The target is the bacterial phosphocarrier protein HPr.

Target sequence: MVSQKITIKNPSGLHARPASILAQAAGKCSSNVIIVYGEKRIQVKSILNIMAAAIKCGTEVELQCTGETEEEDLKTLVTLIESGLGE

Starting binder sequence: SVEQLRELLREIQSLYRQIERDLRNIPEKIRRALRRIEEGERRADPESRRVYRLVYKVLRNGLRIFLETGSVRDAFDTLRIIMDYLREQIRIAQ

Predicted complex (target, then binder):
Amino acid sequence: MVSQKITIKNPSGLHARPASILAQAAGKCSSNVIIVYGEKRIQVKSILNIMAAAIKCGTEVELQCTGETEEEDLKTLVTLIESGLGE
Amino acid sequence: SVEQLRELLREIQSLYRQIERDLRNIPEKIRRALRRIEEGERRADPESRRVYRLVYKVLRNGLRIFLETGSVRDAFDTLRIIMDYLREQIRIAQ
């Protein structure tokens, strides 16, 4: 398992379109991908689980990848989040 | 003519007021849906209950974002995503 803390900078947080982009990218990863935010553990491959978490702008979360390609998948998803998730 | 322009102005003003009322009604329409979903969760079987709760949380967050931004586009995107998810859940259950 590898992980990295990252701050969500989308103005409305991980809402519909950013959530869709993130979930689609995670769906292409062979790793198990979760976000840890406080006591919540969020399955990133599920767009509704992301949206239900109500992650707001400015929230620091921990992105965790577990699997054979965990390091590459983490780098890919962190880069995508830092590029703004379509915003 | 001035009369024609005034008539056109009245038509546009009427349209503006209709849209304004519809927009003000969006939060209450969503709140009513949230109440119906909550009631449906109580009556749902255990497996369906999880889906009701998940949809409830997503729609509740969608309401909060709409109240903050006024974005009708984001509200419709949220609903479409929920509908796509529900269609897939129905397909899997068949």

All structures and binding effects here are computed rather than measured, and they may be mistaken.

The first step gives the binder tryptophan in place of Leu54 and histidine in place of Asp74. This variant's predicted grip on HPr is looser than before. Leu54, on the binder's third helix, rests against HPr's Leu48 and Asn49, while Asp74, on the fourth, only grazes HPr's His15. The variant has no reliable placement, so crowding by tryptophan is just a guess. The starting sequence remains the working design.

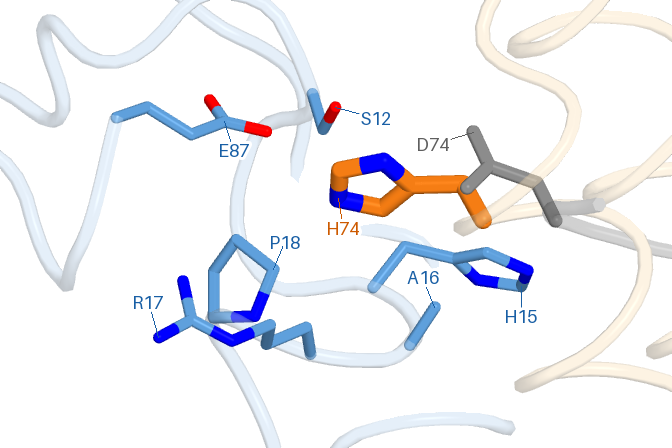
Histidine in place of Asp74 near HPr's Ser12, His15 and Ala16, with the old side chain gray, the new one orange and target residues blue. Throughout, dashed lines are the polar contacts of just the one model drawn; the text follows the consensus of the predictions, so the two can differ.

Once methionine alone is put in place of Asp74, the modelled interaction is strengthened. Where aspartate hardly reached, methionine lies against HPr's Ser12 and His15, suggesting that a longer, uncharged chain covers this loop better. The binder's Asn61 and Thr78 also trade their contacts with HPr's Met51 for hydrogen bonds to its His15. Met74 joins the working design.

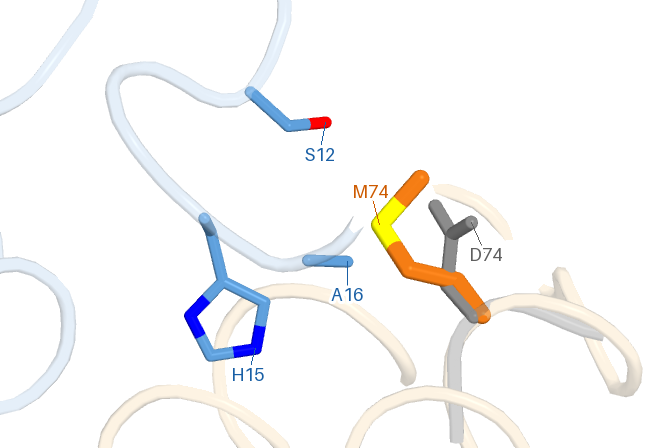
Methionine in place of Asp74, beside HPr's Ser12, His15 and Ala16.

The outcome of arginine in place of Ile65 with phenylalanine in place of Tyr85 is a large predicted gain in binding. Ile65 leaned on HPr's Ser12 and His15; arginine keeps the histidine contact and hydrogen-bonds to the target backbone at Ser12 and Ile55. Phenylalanine meets HPr's Leu48 as tyrosine did. The binder's Asn61 switches to the backbone of HPr's Met51 and Ala52, and its Glu68 forms a salt bridge with HPr's Lys56. This polar network may explain the gain, though neither mutation is isolated. Both carry forward.

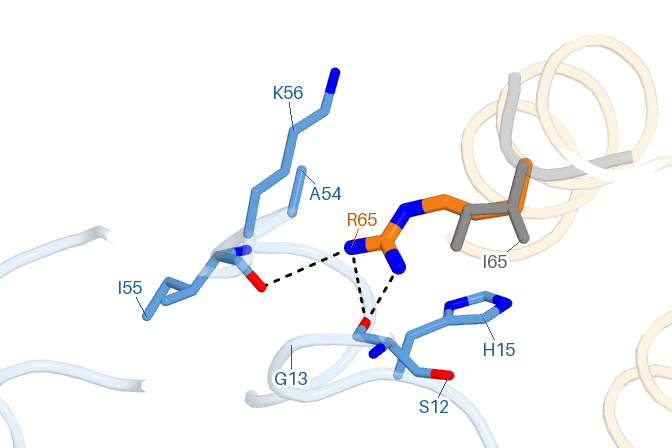
Arginine in place of Ile65, near HPr's Ser12, His15 and Ile55.

With methionine in place of both Thr78 and Ile81, the computed grip is far looser. Thr78 hydrogen-bonded to HPr's His15, and Ile81 nestled among HPr's Ala16, Ile47 and Met51. No trustworthy complex emerges; losing the hydroxyl or lengthening these compact side chains could spoil the fit.

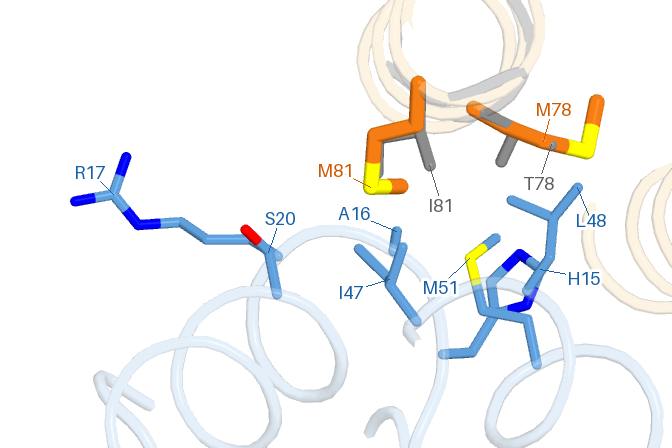
Methionines in place of Thr78 and Ile81, overlaid on the earlier pose near HPr's His15, Ile47 and Met51.

Once glycine stands in place of Val58 and phenylalanine in place of Asn61, the predicted interaction is severely undermined. Val58 touched HPr's Leu48, Met51 and Ala52, and Asn61 bonded to the backbone of the latter two. The new arrangement is uncertain, but glycine cannot fill valine's space, and a phenyl ring cannot make those hydrogen bonds.

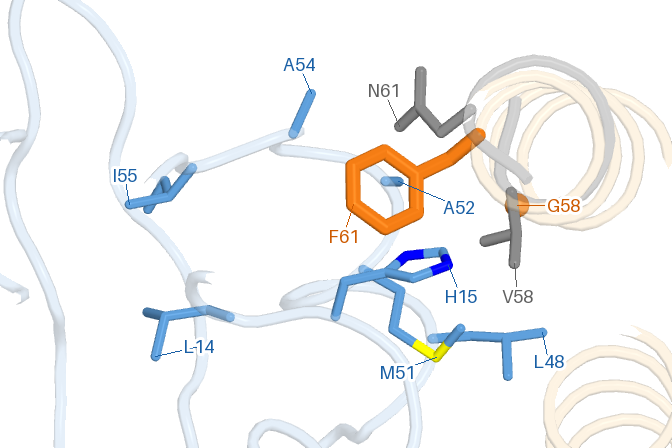
Glycine in place of Val58 and phenylalanine in place of Asn61, overlaid on the earlier pose near HPr's Met51 and Ala52.

Phenylalanine in place of Arg65 with tyrosine in place of Phe85 yields no real change in expected binding. Phe65 gives up the backbone hydrogen bonds and lies against HPr's Ser12 and His15, while the binder's Met74 loses touch with that histidine. Tyr85 still meets HPr's Leu48. Nonpolar contact apparently can substitute for arginine's bonds, but the working design stays unchanged.

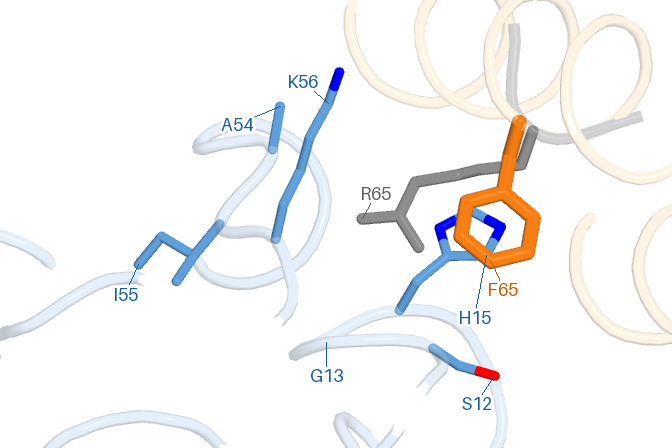
Phenylalanine in place of Arg65, beside HPr's Ser12 and His15.

The variant with serine in place of Leu54 and leucine in place of Phe85 has a much looser predicted grip. Both original residues touched HPr's Leu48. The binder no longer docks convincingly, perhaps because smaller side chains leave that hydrophobic residue poorly covered.

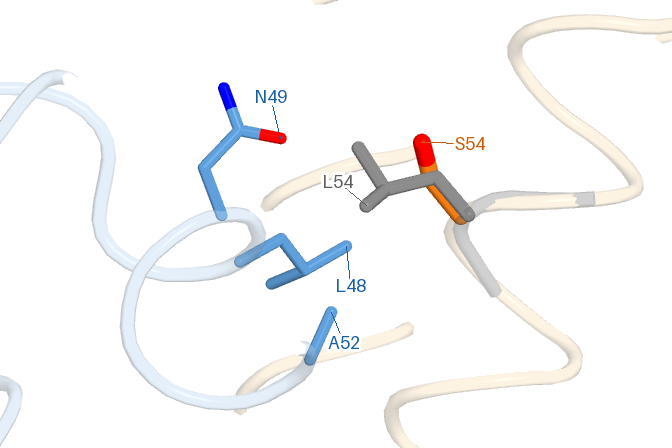
Serine in place of Leu54, near HPr's Leu48, Asn49 and Ala52.

Once arginine is put in place of Glu20, the modelled interaction is about as strong as in the working design. This position on the first helix makes no lasting target contact with either residue, which presumably explains why reversing its charge matters little. Glu20 stays.

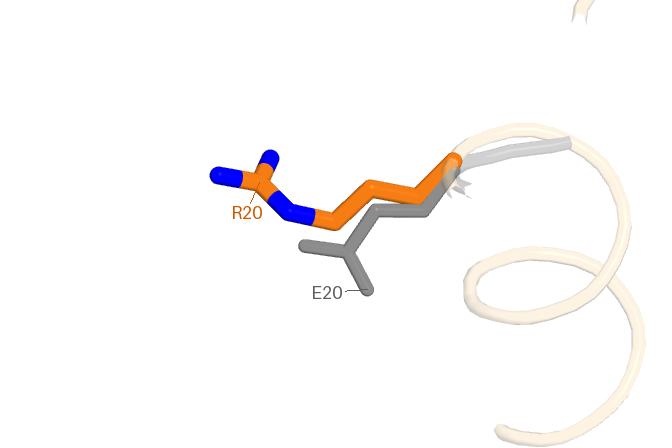
Arginine in place of Glu20, with no target residue near enough to draw.

The outcome of isoleucine in place of Val58 with tyrosine in place of Met74 is a large loss of predicted binding. Valine sat against HPr's Leu48, Met51 and Ala52, and methionine against its His15. Both mutations add bulk, so either might crowd the interface, but there is no dependable structure to tell which.

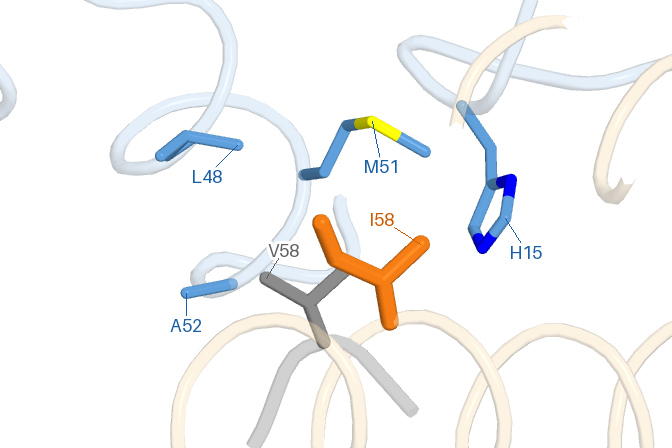
Isoleucine in place of Val58, near HPr's Leu48, Met51 and Ala52.

With methionine in place of Leu54 and serine in place of Arg65, the expected grip is far looser. The binding geometry is unresolved. Serine is probably too short to reach HPr's Ser12 and Ile55 as arginine did, and flexible methionine may fit HPr's Leu48 and Asn49 less neatly than leucine.

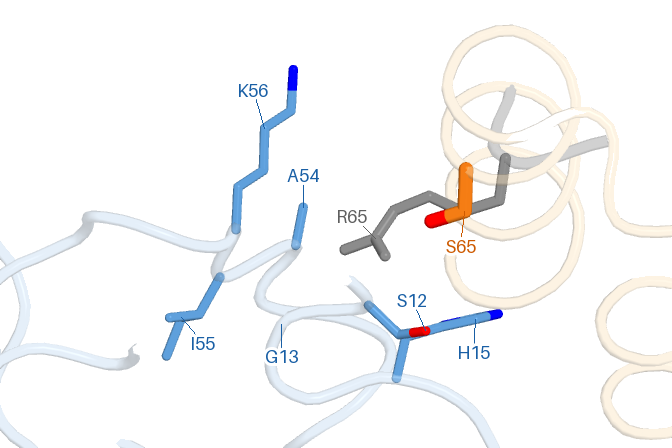
Serine in place of Arg65, near HPr's Ser12, His15 and Ile55.

Once valine is put in place of Ile90, the computed interaction is badly undermined. Ile90, on the fourth helix, has no persistent contact with HPr, yet the variant cannot be placed with any assurance. The contacts do not explain this result.

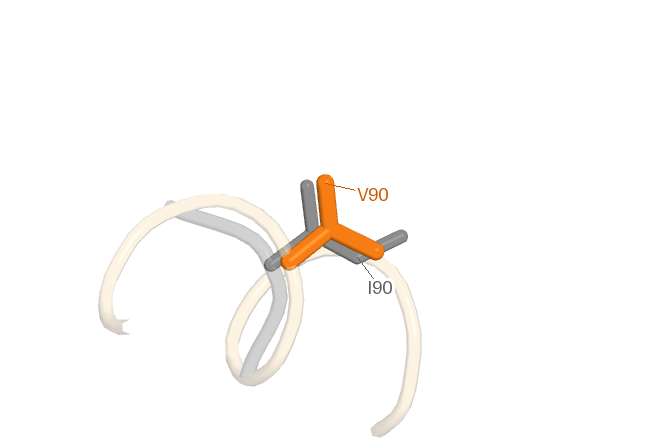
Valine in place of Ile90, with no target residue within drawing range.

The next step puts serine in place of Glu47, isoleucine in place of Arg65 and tyrosine in place of Phe85, and the outcome is a predicted gain in binding. Ile65 again rests on HPr's Ser12 and His15, and Tyr85 on its Leu48. The binder's Asn61 regains its hydrogen bond to HPr's His15, while arginine's backbone bonds and the salt bridge to HPr's Lys56 disappear.

Two of these mutations are reversions, so only Ser47 separates this variant from the second step's design. That points to serine as the useful change, although neither residue at this third-helix position steadily touches HPr, and the contacts offer no mechanism. All three mutations enter the working design.

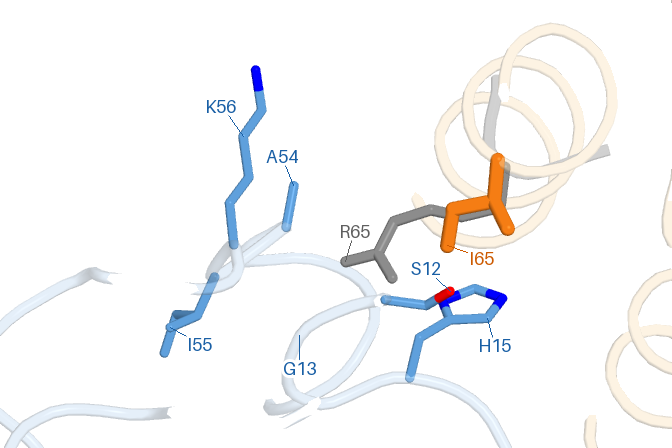
Isoleucine in place of Arg65, near HPr's Ser12, His15 and Lys56.

With phenylalanine in place of each of Leu54, Arg64 and Tyr85, the modelled grip is much looser. No credible complex forms. Phe85 was tolerated earlier, so suspicion falls on replacing Leu54, against HPr's Leu48 and Asn49, or Arg64, alongside HPr's Lys56.

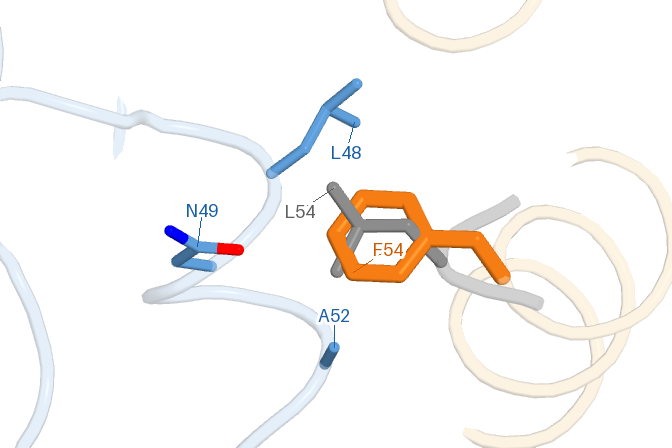
Phenylalanine in place of Leu54, near HPr's Leu48, Asn49 and Ala52.

Once leucine alone is put in place of Val58, the predicted interaction is greatly undermined. Valine touched HPr's Leu48, Met51 and Ala52; leucine keeps only Met51. The binder's Leu54 also leaves HPr's Asn49, its Asn61 leaves HPr's His15, and its Arg73 approaches the like-charged Arg17 of HPr. One extra carbon and a shifted branch seem enough to unseat the helix.

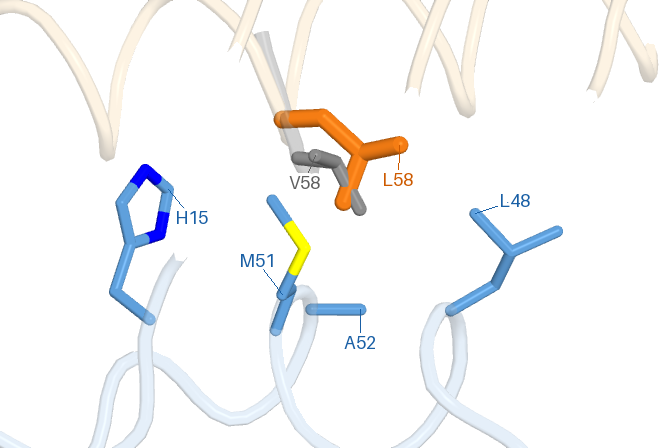
Leucine in place of Val58, beside HPr's Leu48, Met51 and Ala52.

Glutamate in place of Ser47, glutamate in place of Met74 and isoleucine in place of Ala75 bring a large loss of computed binding. Glu74 keeps methionine's contact with HPr's His15 and adds hydrogen bonds to it and to the backbone of HPr's Ala16. Binder positions 47 and 75 still make no steady contact, and Leu54 loses HPr's Asn49. Burying a charge may cost more than the bonds repay, but removing Ser47 or enlarging Ala75 could also contribute.

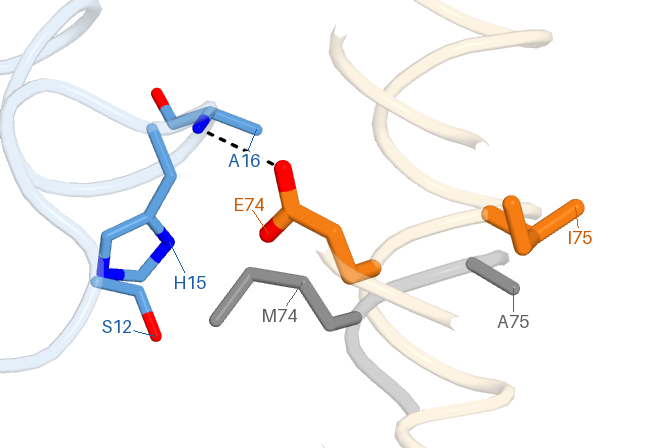
Glutamate in place of Met74 and isoleucine in place of Ala75, with HPr's Ser12, His15 and Ala16.

With tryptophan in place of Val58, asparagine in place of Thr78 and methionine in place of Tyr85, the predicted grip is far looser. The binder finds no well-defined seat. Tryptophan probably overfills a site where even leucine fared poorly, and the other mutations may disturb the hydrogen bond to HPr's His15 and the cover over its Leu48.

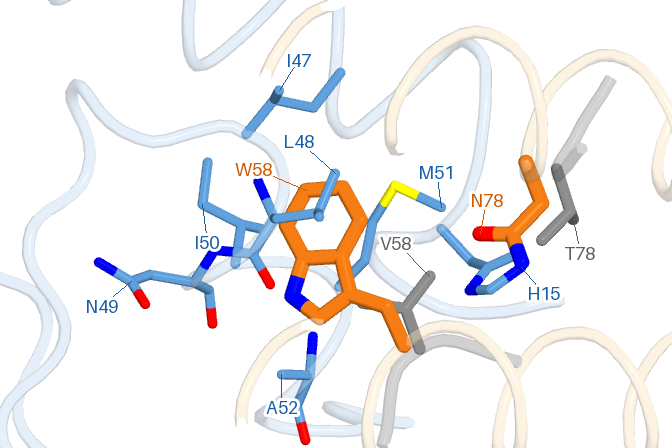
Tryptophan in place of Val58 and asparagine in place of Thr78, overlaid on the earlier pose near HPr's His15, Leu48 and Met51.

Once alanine is put in place of Arg64, the expected interaction is sharply undermined. Arginine lay against HPr's Lys56 despite their shared positive charge. Alanine makes no lasting contact, and the binder's Asn61 shifts from HPr's His15 to the backbone of its Ala52. The long side chain's contact may be worth more than the repulsion costs.

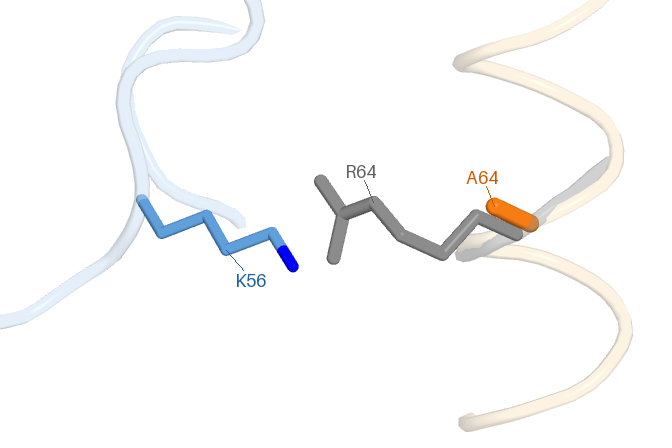
Alanine in place of Arg64, near HPr's Lys56.

The outcome of alanine in place of Leu54 is a large loss of predicted binding. The complex becomes uncertain, plausibly because a methyl group cannot span HPr's Leu48 and Asn49. This single mutation shows that Leu54 matters to the prediction by itself.

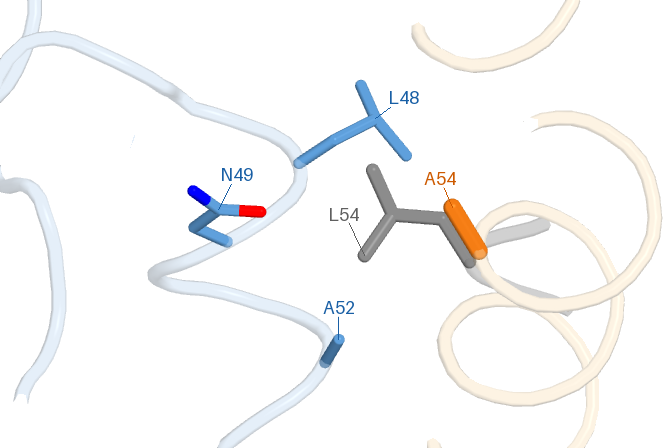
Alanine in place of Leu54, near HPr's Leu48, Asn49 and Ala52.

With serine in place of Leu54, aspartate in place of Ile81 and leucine in place of Tyr85, the computed grip is much looser. There is no reliable bound structure, but the mutations shrink two partners of HPr's Leu48 and put a charge where isoleucine met its Ala16, Ile47 and Met51. That probably suits this nonpolar surface poorly.

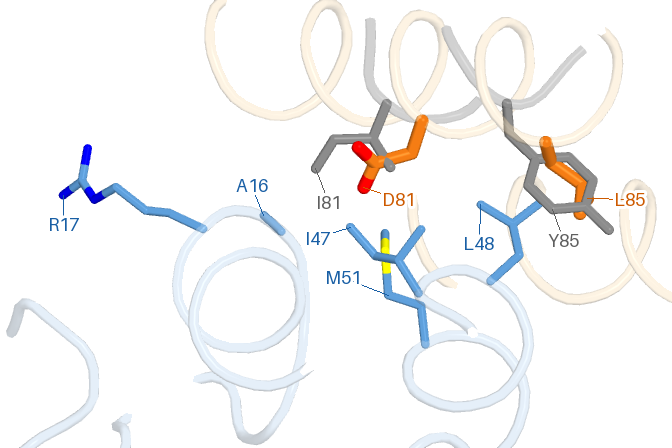
Aspartate in place of Ile81 and leucine in place of Tyr85, overlaid on the earlier pose near HPr's Ile47, Leu48 and Met51.

The best design overall comes from the twelfth step and differs from the start only by serine in place of Glu47 and methionine in place of Asp74. It is predicted to bind far better than the starting design, with a confidently modelled interface.

Final binder sequence: SVEQLRELLREIQSLYRQIERDLRNIPEKIRRALRRIEEGERRADPSSRRVYRLVYKVLRNGLRIFLETGSVRMAFDTLRIIMDYLREQIRIAQ

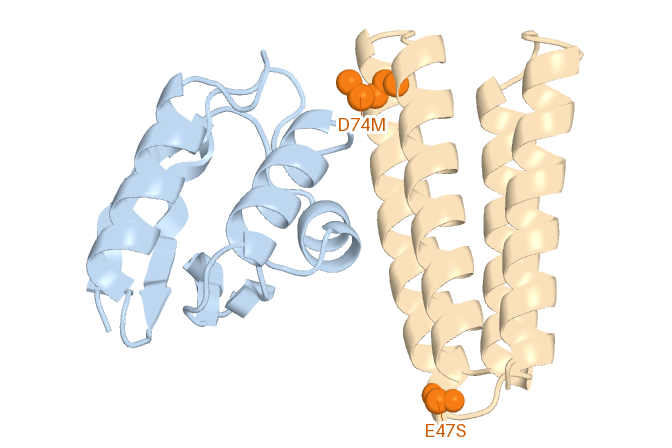
The whole final complex, with HPr pale blue, the binder pale orange and the side chains that differ from the start as orange spheres.

The predictions favor a binder whose third and fourth helices fit closely around HPr's helical patch at Leu48, Met51 and Ala52. That means leucine at binder position 54, a small branched valine at 58, isoleucine at 81 and an aromatic ring, tyrosine or phenylalanine, at 85. The binder's Lys57 also touches this patch but is untested.

At HPr's Ser12 and His15 loop, they favor uncharged methionine at binder position 74, the hydrogen-bonding Asn61 and Thr78, and a substantial side chain at 65, where isoleucine, arginine and phenylalanine all serve. They also favor Arg64 beside HPr's Lys56 and, for unexplained reasons, the binder's Ser47 and Ile90.

The clearest things to avoid are trimming Leu54 or Arg64 to alanine and enlarging Val58. Replacing Asn61, Thr78 or Ile81, or removing the ring at 85, also looks unfavorable, though that evidence comes only from combined mutations.